The target is a metal ABC transporter solute-binding protein of the Zn/Mn family, from Limnospira indica.

Target sequence: MWLDPKRAIQQVENIRDGLIATDPEGAEKYTANAAAFIEKLRELDAEITQKLAPFAGQTFVVFHDFAPYFAERYNLISQSFVGIPEQNPSPQDVQRVMNTVAESGLQTILTEPQVDQDMFSTIARDMGIRVGVFNPMETGGPEAIEPEYYLRVMRQNAQNVLDALGGQTQSWLPLSTPKSVAVIPQPVGLRF

Starting binder: ETVRVRNVRELRRWLAERSAENPALAGLVFAVYTIDGEDADREVPFIARLDDEGDPPALFISRR

Here is the predicted structure of the unmutated complex.
Amino acid sequence: MWLDPKRAIQQVENIRDGLIATDPEGAEKYTANAAAFIEKLRELDAEITQKLAPFAGQTFVVFHDFAPYFAERYNLISQSFVGIPEQNPSPQDVQRVMNTVAESGLQTILTEPQVDQDMFSTIARDMGIRVGVFNPMETGGPEAIEPEYYLRVMRQNAQNVLDALGGQTQSWLPLSTPKSVAVIPQPVGLRF
Amino acid sequence: ETVRVRNVRELRRWLAERSAENPALAGLVFAVYTIDGEDADREVPFIARLDDEGDPPALFISRR
């Protein structure tokens, strides 16, 4: 649902403004809490933008059609095999998935955490393609109310999409000169 | 769907109950909890309207 951090920011701003309008005595709290979370959402958005920019225009495949907002935000194309709320693909859906992969040249499909992966593992083996996970965060629970959970899942989703689209981004550059010092950002005044 | 609540705590409870039946609402529950924080709820009646048929779902908060 909140698979586009920019849309998430809009919802935070709307709720902030609504709460301030109805409860002006809480305005300082609502403003501060919203600002802190919006900053985290902006950092997340910038991180995902940087990771996925090299793959602009490429296609990834998901199980349900949750991903269009994520794909649109990061200049990707998403395809899905079933629409919401369909839970189980039919044999015809499976055949259509296999035909779609063959016709499009797609190398990876992304399932959801709770979908039975035996079928998709078999498809992947038979077609020489990969199966990864895209968690649309459609399961509510106590952990879903913490900012760190959303940010962690979104970072993992971005990494899984990155892995699906091209895989390796770091295997090509052995350094041929002596590496004297890598400039590594360090926390000011603190080392482990 | 519309609800009249006396404070943000009642809004959070109402949203949490609905998100158990509709997982698409998890983001809105999360936003309200984050913006309200851990503070005590002031008695400030308001109306919340949930559009749970939209994509994405939306929450509108108003005095009436």

All structures and binding outcomes here are predictions, with no experimental measurements behind them.

## Step 1: Positions 30 and 36

What is expected from changing phenylalanine 30 to glutamate and aspartate 36 to serine, both in the binder's second helix?

Result: Binding is likely improved over the starting design. Like Phe30, Glu30 rests against target Phe37 and Tyr150, but it adds hydrogen bonds to the backbone of Tyr149 and Tyr150. These begin a target helix, where exposed amides plausibly welcome a carboxylate. Ser36 gives up a salt bridge to target Lys29. The pair becomes the template, the best design so far, on which further replacements are made.

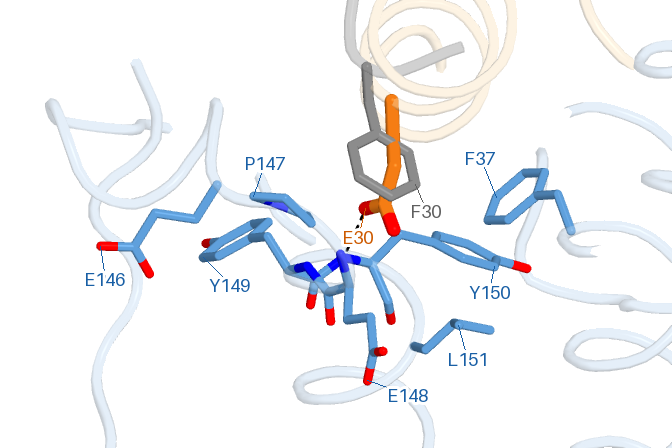
Phenylalanine 30 to glutamate near target Phe37, Tyr149 and Tyr150, with the old side chain gray, the new orange and the target blue. Each close-up shows one of several predicted models, with close polar atoms joined by dashes; the text follows the consensus of the predictions, so the two can differ.

## Step 2: Positions 30, 35, 36 and 50

Are glutamate 30 to proline, isoleucine 35 to alanine, serine 36 to aspartate and leucine 50 to isoleucine together positive, negative or null for affinity?

Result: Strongly negative, most likely. Pro30 loses the hydrogen bonds to the target backbone. Ile35 fills a largely hydrophobic patch including target Val12, Ile15, Leu19, Tyr30 and Ala34, whereas alanine reaches only Tyr30. The binder shifts, and either loss could be responsible. Positions 36 and 50 contribute little contact before or after.

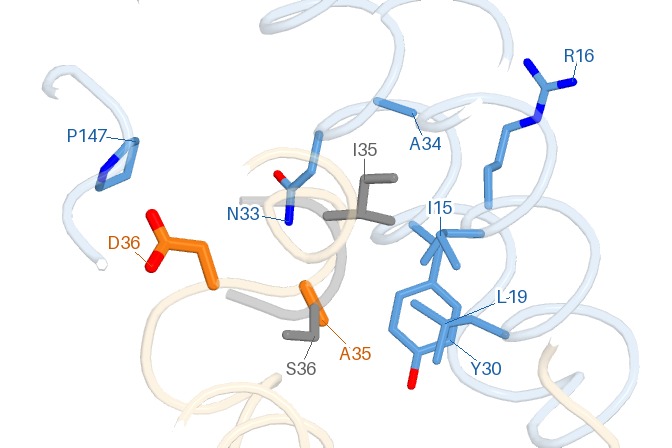
Isoleucine 35 to alanine and serine 36 to aspartate, near target Leu19, Tyr30 and Asn33.

## Step 3: Positions 24, 28, 55 and 63

Do alanine 24 to tyrosine, leucine 28 to alanine, aspartate 55 to tyrosine and arginine 63 to lysine give better affinity than the template?

Result: No, predicted affinity is about equal, so the template stays. In the second helix, Tyr24 trades target Met1 for Phe66, and Ala28 still meets Trp2. In the loops, Tyr55 loses a salt bridge to target Arg7, while Lys63 remains against Thr22. These changes may be minor or may cancel out.

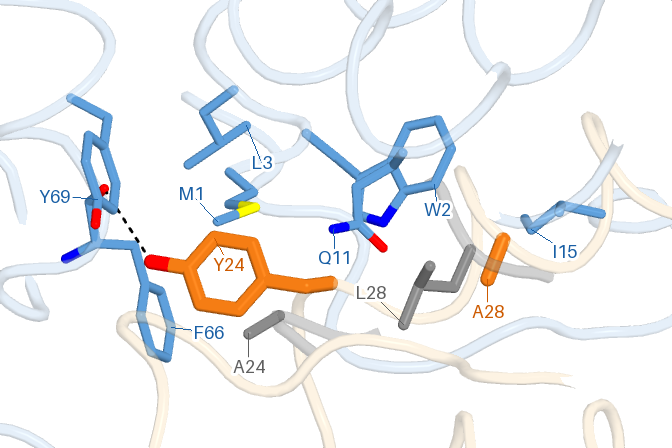
Alanine 24 to tyrosine and leucine 28 to alanine, near target Met1, Trp2 and Phe66.

## Step 4: Positions 20 and 62

Do alanine 20 to glutamate and serine 62 to alanine make the binder stick better?

Result: No, modelled binding stays roughly where it was, and neither is kept. Position 20, in the first helix, loses a faint contact with target Glu138. Position 62, in the third strand, grazes target Thr22 either way. Both seem too peripheral to matter much.

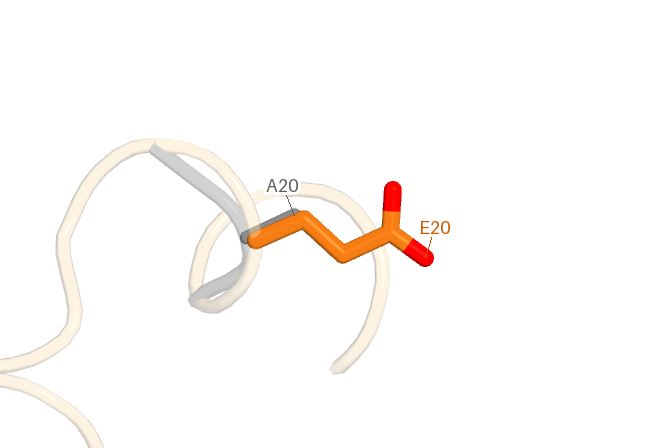
Alanine 20 to glutamate, with the old binder overlaid on the new pose and no target residue close enough to show.

## Step 5: Positions 23, 28, 33 and 61

Does a variant with proline 23 to lysine, leucine 28 to phenylalanine, tyrosine 33 to leucine and isoleucine 61 to glutamate outperform the template?

Result: No, it is predicted to underperform badly. The binder shifts, with Phe28 reaching target Trp2, Phe37 and Tyr150, Leu33 meeting Leu19, and Lys23 bonding to the Glu138 backbone. However, third-strand position 61 loses its hold on target Gly18 and Leu19. A charge may suit that nonpolar surface poorly, though this step cannot isolate it.

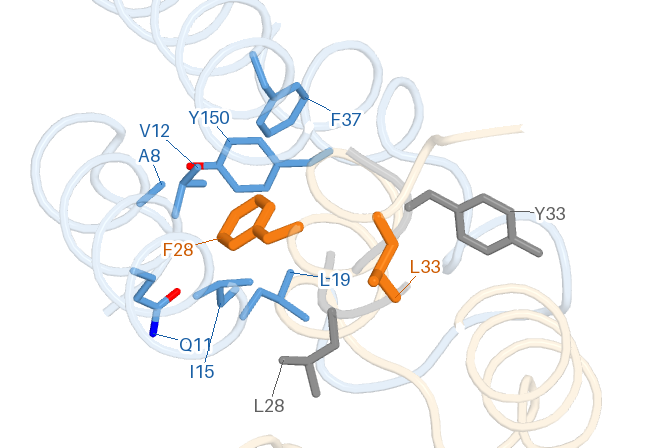
Leucine 28 to phenylalanine and tyrosine 33 to leucine near target Leu19, Phe37 and Tyr150, with the old binder overlaid on the new pose.

## Step 6: Positions 19, 27, 28 and 34

What is expected from serine 19 to alanine, glycine 27 to leucine, leucine 28 to aspartate and threonine 34 to arginine?

Result: Binding is likely improved, and all four enter the template. Where second-helix Gly27 leaves space, leucine nestles among target Trp2, Ala8, Gln11, Phe37 and Tyr150. Asp28 exchanges contact with target Trp2 for a hydrogen bond to Gln11. Arg34 stays on target Phe37, though near the like-charged Lys40, and Ala19 only brushes the target. Filling the aromatic pocket is a plausible explanation, but the credit belongs to the set.

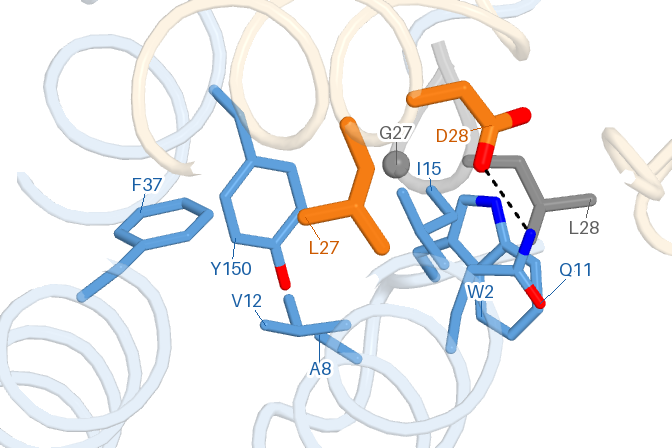
Glycine 27 to leucine and leucine 28 to aspartate, among target Trp2, Gln11, Phe37 and Tyr150.

## Step 7: Position 22

Is asparagine 22 to arginine positive, negative or null for affinity?

Result: Strongly negative, most likely, and no reliable bound arrangement emerges. Asn22 has no lasting target contact, so contacts do not explain this. It may help shape the loop leading into the binder's second helix.

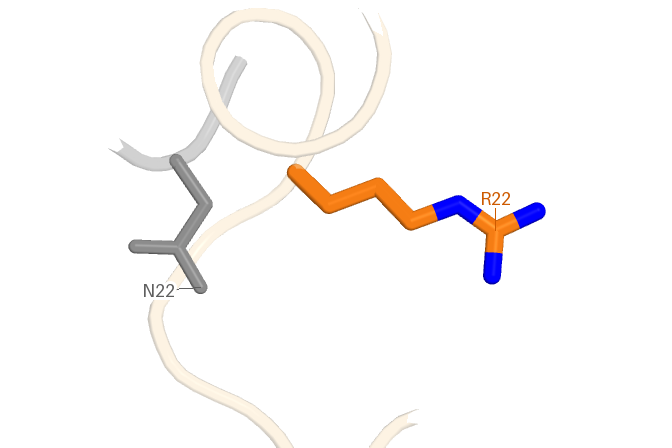
Asparagine 22 to arginine, overlaid on the template's pose, with no target residue close enough to show.

## Step 8: Positions 28 and 30

Do aspartate 28 to tyrosine and glutamate 30 to lysine give better affinity?

Result: No, predicted affinity is much poorer. Tyr28 preserves the hydrogen bond to target Gln11 and adds contact with Trp2. Lys30 bonds to the backbone of target Ala144 instead of Tyr149 and Tyr150. Lysine cannot accept hydrogen bonds from amides as glutamate does, making it the likelier cause.

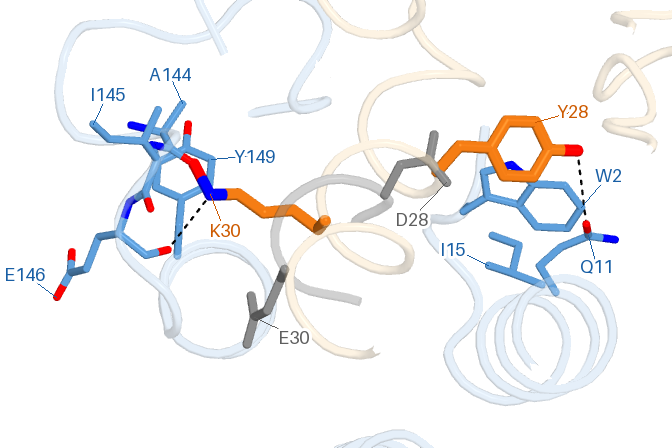
Aspartate 28 to tyrosine and glutamate 30 to lysine, near target Trp2, Gln11, Ala144 and Tyr149.

## Step 9: Positions 30 and 37

Do glutamate 30 to arginine and glycine 37 to histidine make the binder stick better?

Result: No, they make modelled binding worse. Arg30 lies against target Tyr149 and Tyr150 without bonding to their backbone, again suggesting that a positive side chain fits poorly. Loop position 37 loses only a marginal contact with target Asn33.

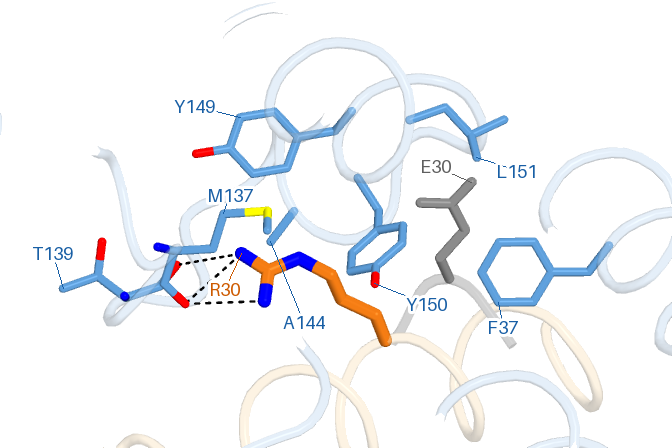
Glutamate 30 to arginine, beside target Phe37, Tyr149 and Tyr150.

## Step 10: Position 46

Does the phenylalanine 46 to leucine variant outperform the template?

Result: No, they are predicted to perform alike, and Phe46 stays. Both side chains extend from the second strand onto target Thr22, so this contact apparently needs no aromatic ring.

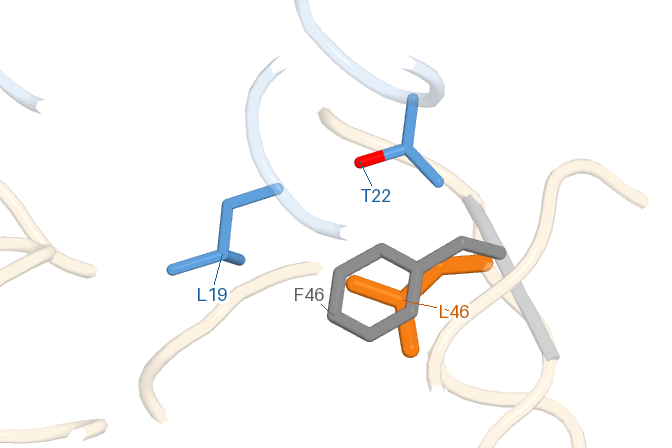
Phenylalanine 46 to leucine, beside target Leu19 and Thr22.

## Step 11: Position 31

What is expected from alanine 31 to proline?

Result: Binding is likely impaired. Ala31 sits against target Phe37, while proline meets Ile15 instead. Proline lacks the amide hydrogen that a helix relies on, so it may distort the binder's main contact helix.

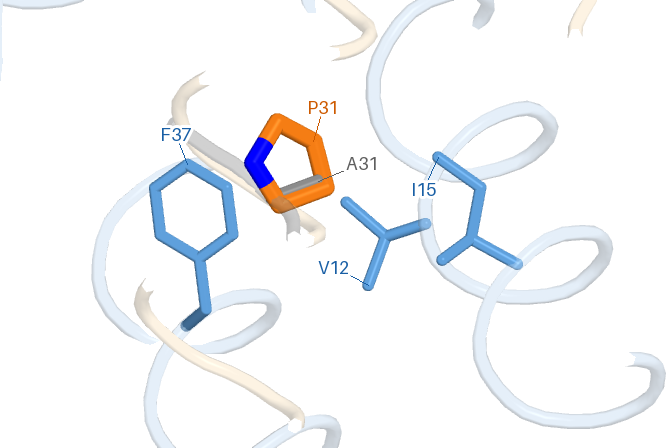
Alanine 31 to proline, near target Val12, Ile15 and Phe37.

## Step 12: Positions 30 and 35

Are glutamate 30 to lysine and isoleucine 35 to valine positive, negative or null for affinity?

Result: Strongly negative, most likely. The variant has no dependable modelled pose, so its contacts are unknown. Lysine removes the carboxylate facing the target backbone, and valine offers less bulk to the patch around target Leu19. Their effects cannot be separated.

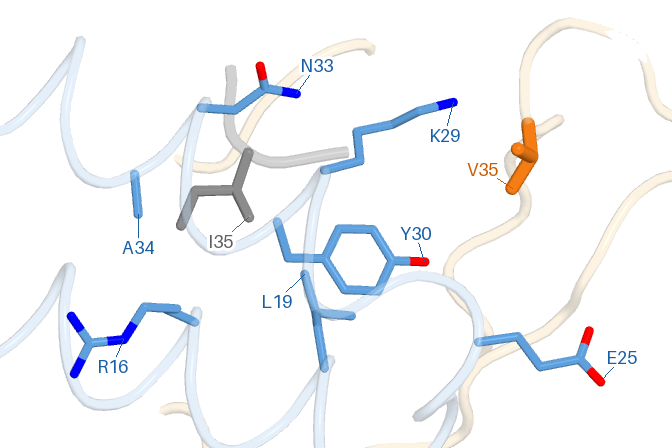
Isoleucine 35 to valine, overlaid on the template's pose near target Leu19, Tyr30 and Ala34.

## Step 13: Positions 20, 27, 34 and 37

Do alanine 20 to tryptophan, leucine 27 to histidine, arginine 34 to tryptophan and glycine 37 to tyrosine give better affinity?

Result: No, predicted affinity is far poorer. His27 bonds to the target's Ala8 backbone but loses Trp2, Phe37 and Tyr150, suggesting that a polar ring serves this pocket less well. Trp34 retains target Phe37 and reaches Pro147 and Glu148, while Trp20 and Tyr37 only skim the surface. Any of the four could contribute.

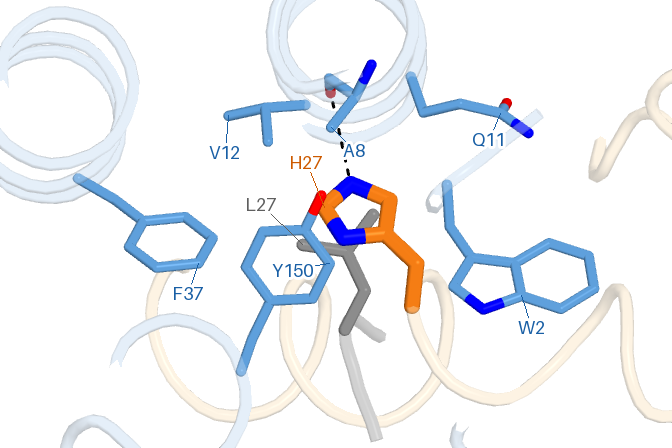
Leucine 27 to histidine, among target Trp2, Ala8, Phe37 and Tyr150.

## Step 14: Positions 30 and 33

Do glutamate 30 to arginine and tyrosine 33 to phenylalanine make the binder stick better?

Result: No, binding is expected to worsen. Arg30 bonds to the backbone of target Pro147 instead of Tyr149 and Tyr150. One helical turn away, Phe33 loses tyrosine's contact with Pro147. Both losses may count.

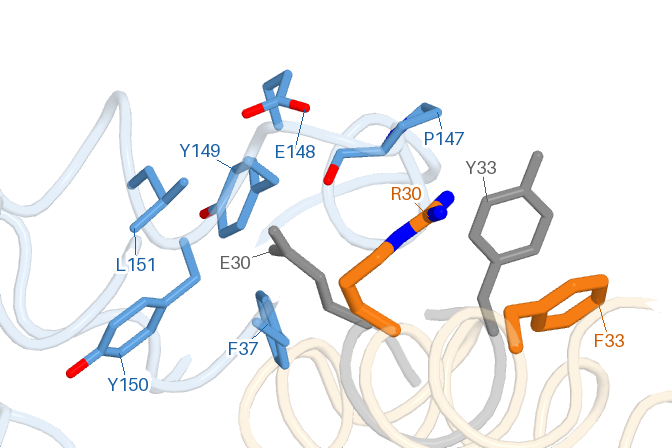
Glutamate 30 to arginine and tyrosine 33 to phenylalanine, near target Pro147, Tyr149 and Tyr150.

## Step 15: Positions 24 and 59

Does a variant with alanine 24 to glycine and leucine 59 to phenylalanine outperform the template?

Result: No, the two are predicted to perform alike, and the template is unchanged. Gly24 keeps the backbone hydrogen bond to target Met137. Third-strand Phe59, like leucine, covers target Ile15 and bonds through its backbone to Gln11. Such backbone bonds can survive a change of side chain.

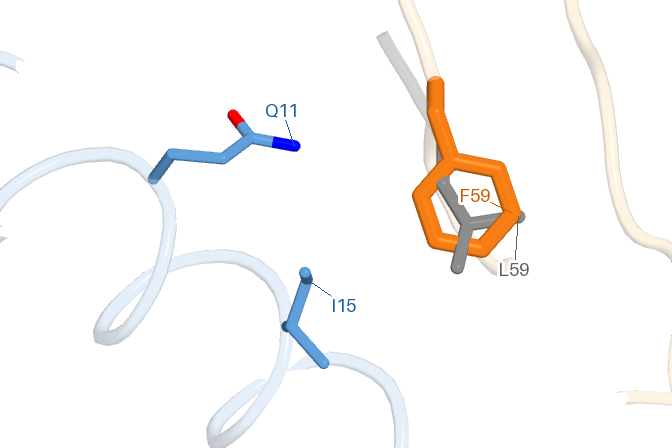
Leucine 59 to phenylalanine, beside target Gln11 and Ile15.

## Step 16: Positions 30 and 55

What is expected from glutamate 30 to lysine and aspartate 55 to glutamate?

Result: Binding is likely much impaired, with no trustworthy pose to inspect. In the template, loop residue Asp55 bonds to the target's Met1 backbone. Glutamate preserves its charge, so suspicion falls mainly on Lys30, shared with two earlier variants that fare similarly.

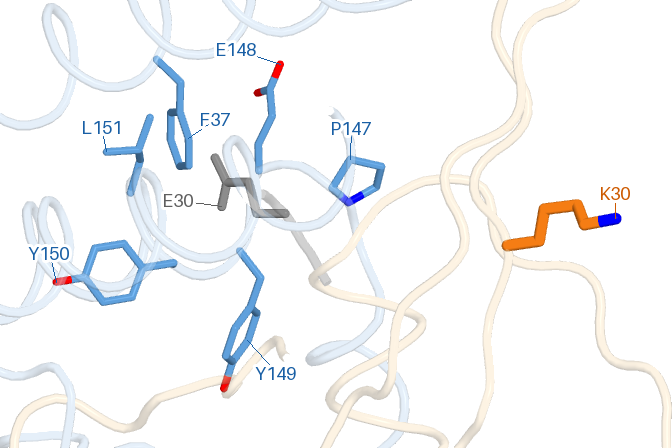
Glutamate 30 to lysine, overlaid on the template's pose near target Phe37, Tyr149 and Tyr150.

## Step 17: Position 29

Is valine 29 to leucine positive, negative or null for affinity?

Result: Positive, most likely, and Leu29 joins the template. Both residues rest on target Ile145, so contacts alone do not explain the gain. Leucine reaches farther and favors helices more than valine, which may improve the fit. Nearby, binder Ala24 gains a hydrogen bond to target Trp2, and Glu30 now bonds to the Glu148 backbone.

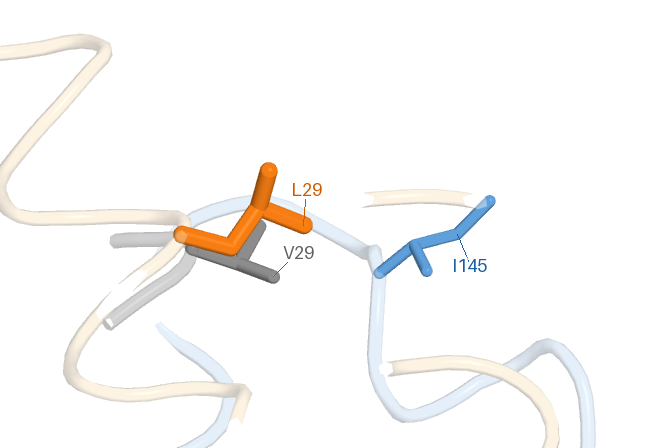
Valine 29 to leucine, beside target Ile145.

## Step 18: Positions 30 and 35

Do glutamate 30 to leucine and isoleucine 35 to proline give better affinity?

Result: No, predicted affinity is much poorer. Leu30 touches target Phe37 and Pro147 but loses the bond to Glu148. Pro35 leaves the hydrophobic patch altogether, and the binder shifts. Disrupting both anchors probably explains the decline.

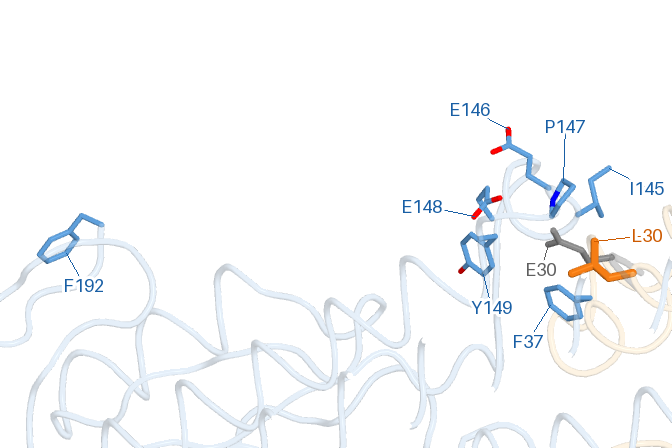
Glutamate 30 to leucine, near target Phe37, Pro147 and Glu148.

## The resulting design

The best design combines steps 1, 6 and 17 and is predicted to bind far better than the starting binder.

Final binder: ETVRVRNVRELRRWLAERAAENPALALDLEAVYRISGEDADREVPFIARLDDEGDPPALFISRR

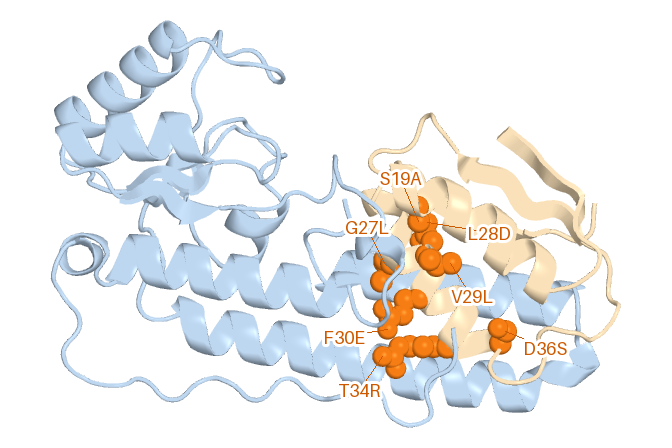
The final complex, with the target pale blue, the binder pale orange and the changed side chains as orange spheres.

## What this target wants

The predictions favor a binder whose second helix carries the interface with aliphatic side chains: Leu27 among target Trp2, Phe37 and Tyr150, Leu29 on Ile145, and Ile35 against Ile15, Leu19 and Tyr30. Beside them, they favor glutamate at binder position 30, bonding to the target backbone around Glu148 to Tyr150, and small Ala31 against Phe37. Binder Asp28 adds a hydrogen bond to target Gln11, and Arg34 a salt bridge to Glu148. The strands supply hydrophobic support through Ile61 and positions 46 and 59, which appear to accept either leucine or phenylalanine.

The predictions disfavor arginine at binder position 22 and proline at 31, each tested alone. Evidence from combined replacements also argues against lysine or arginine at 30, smaller residues or proline at 35, histidine at 27 and glutamate at 61.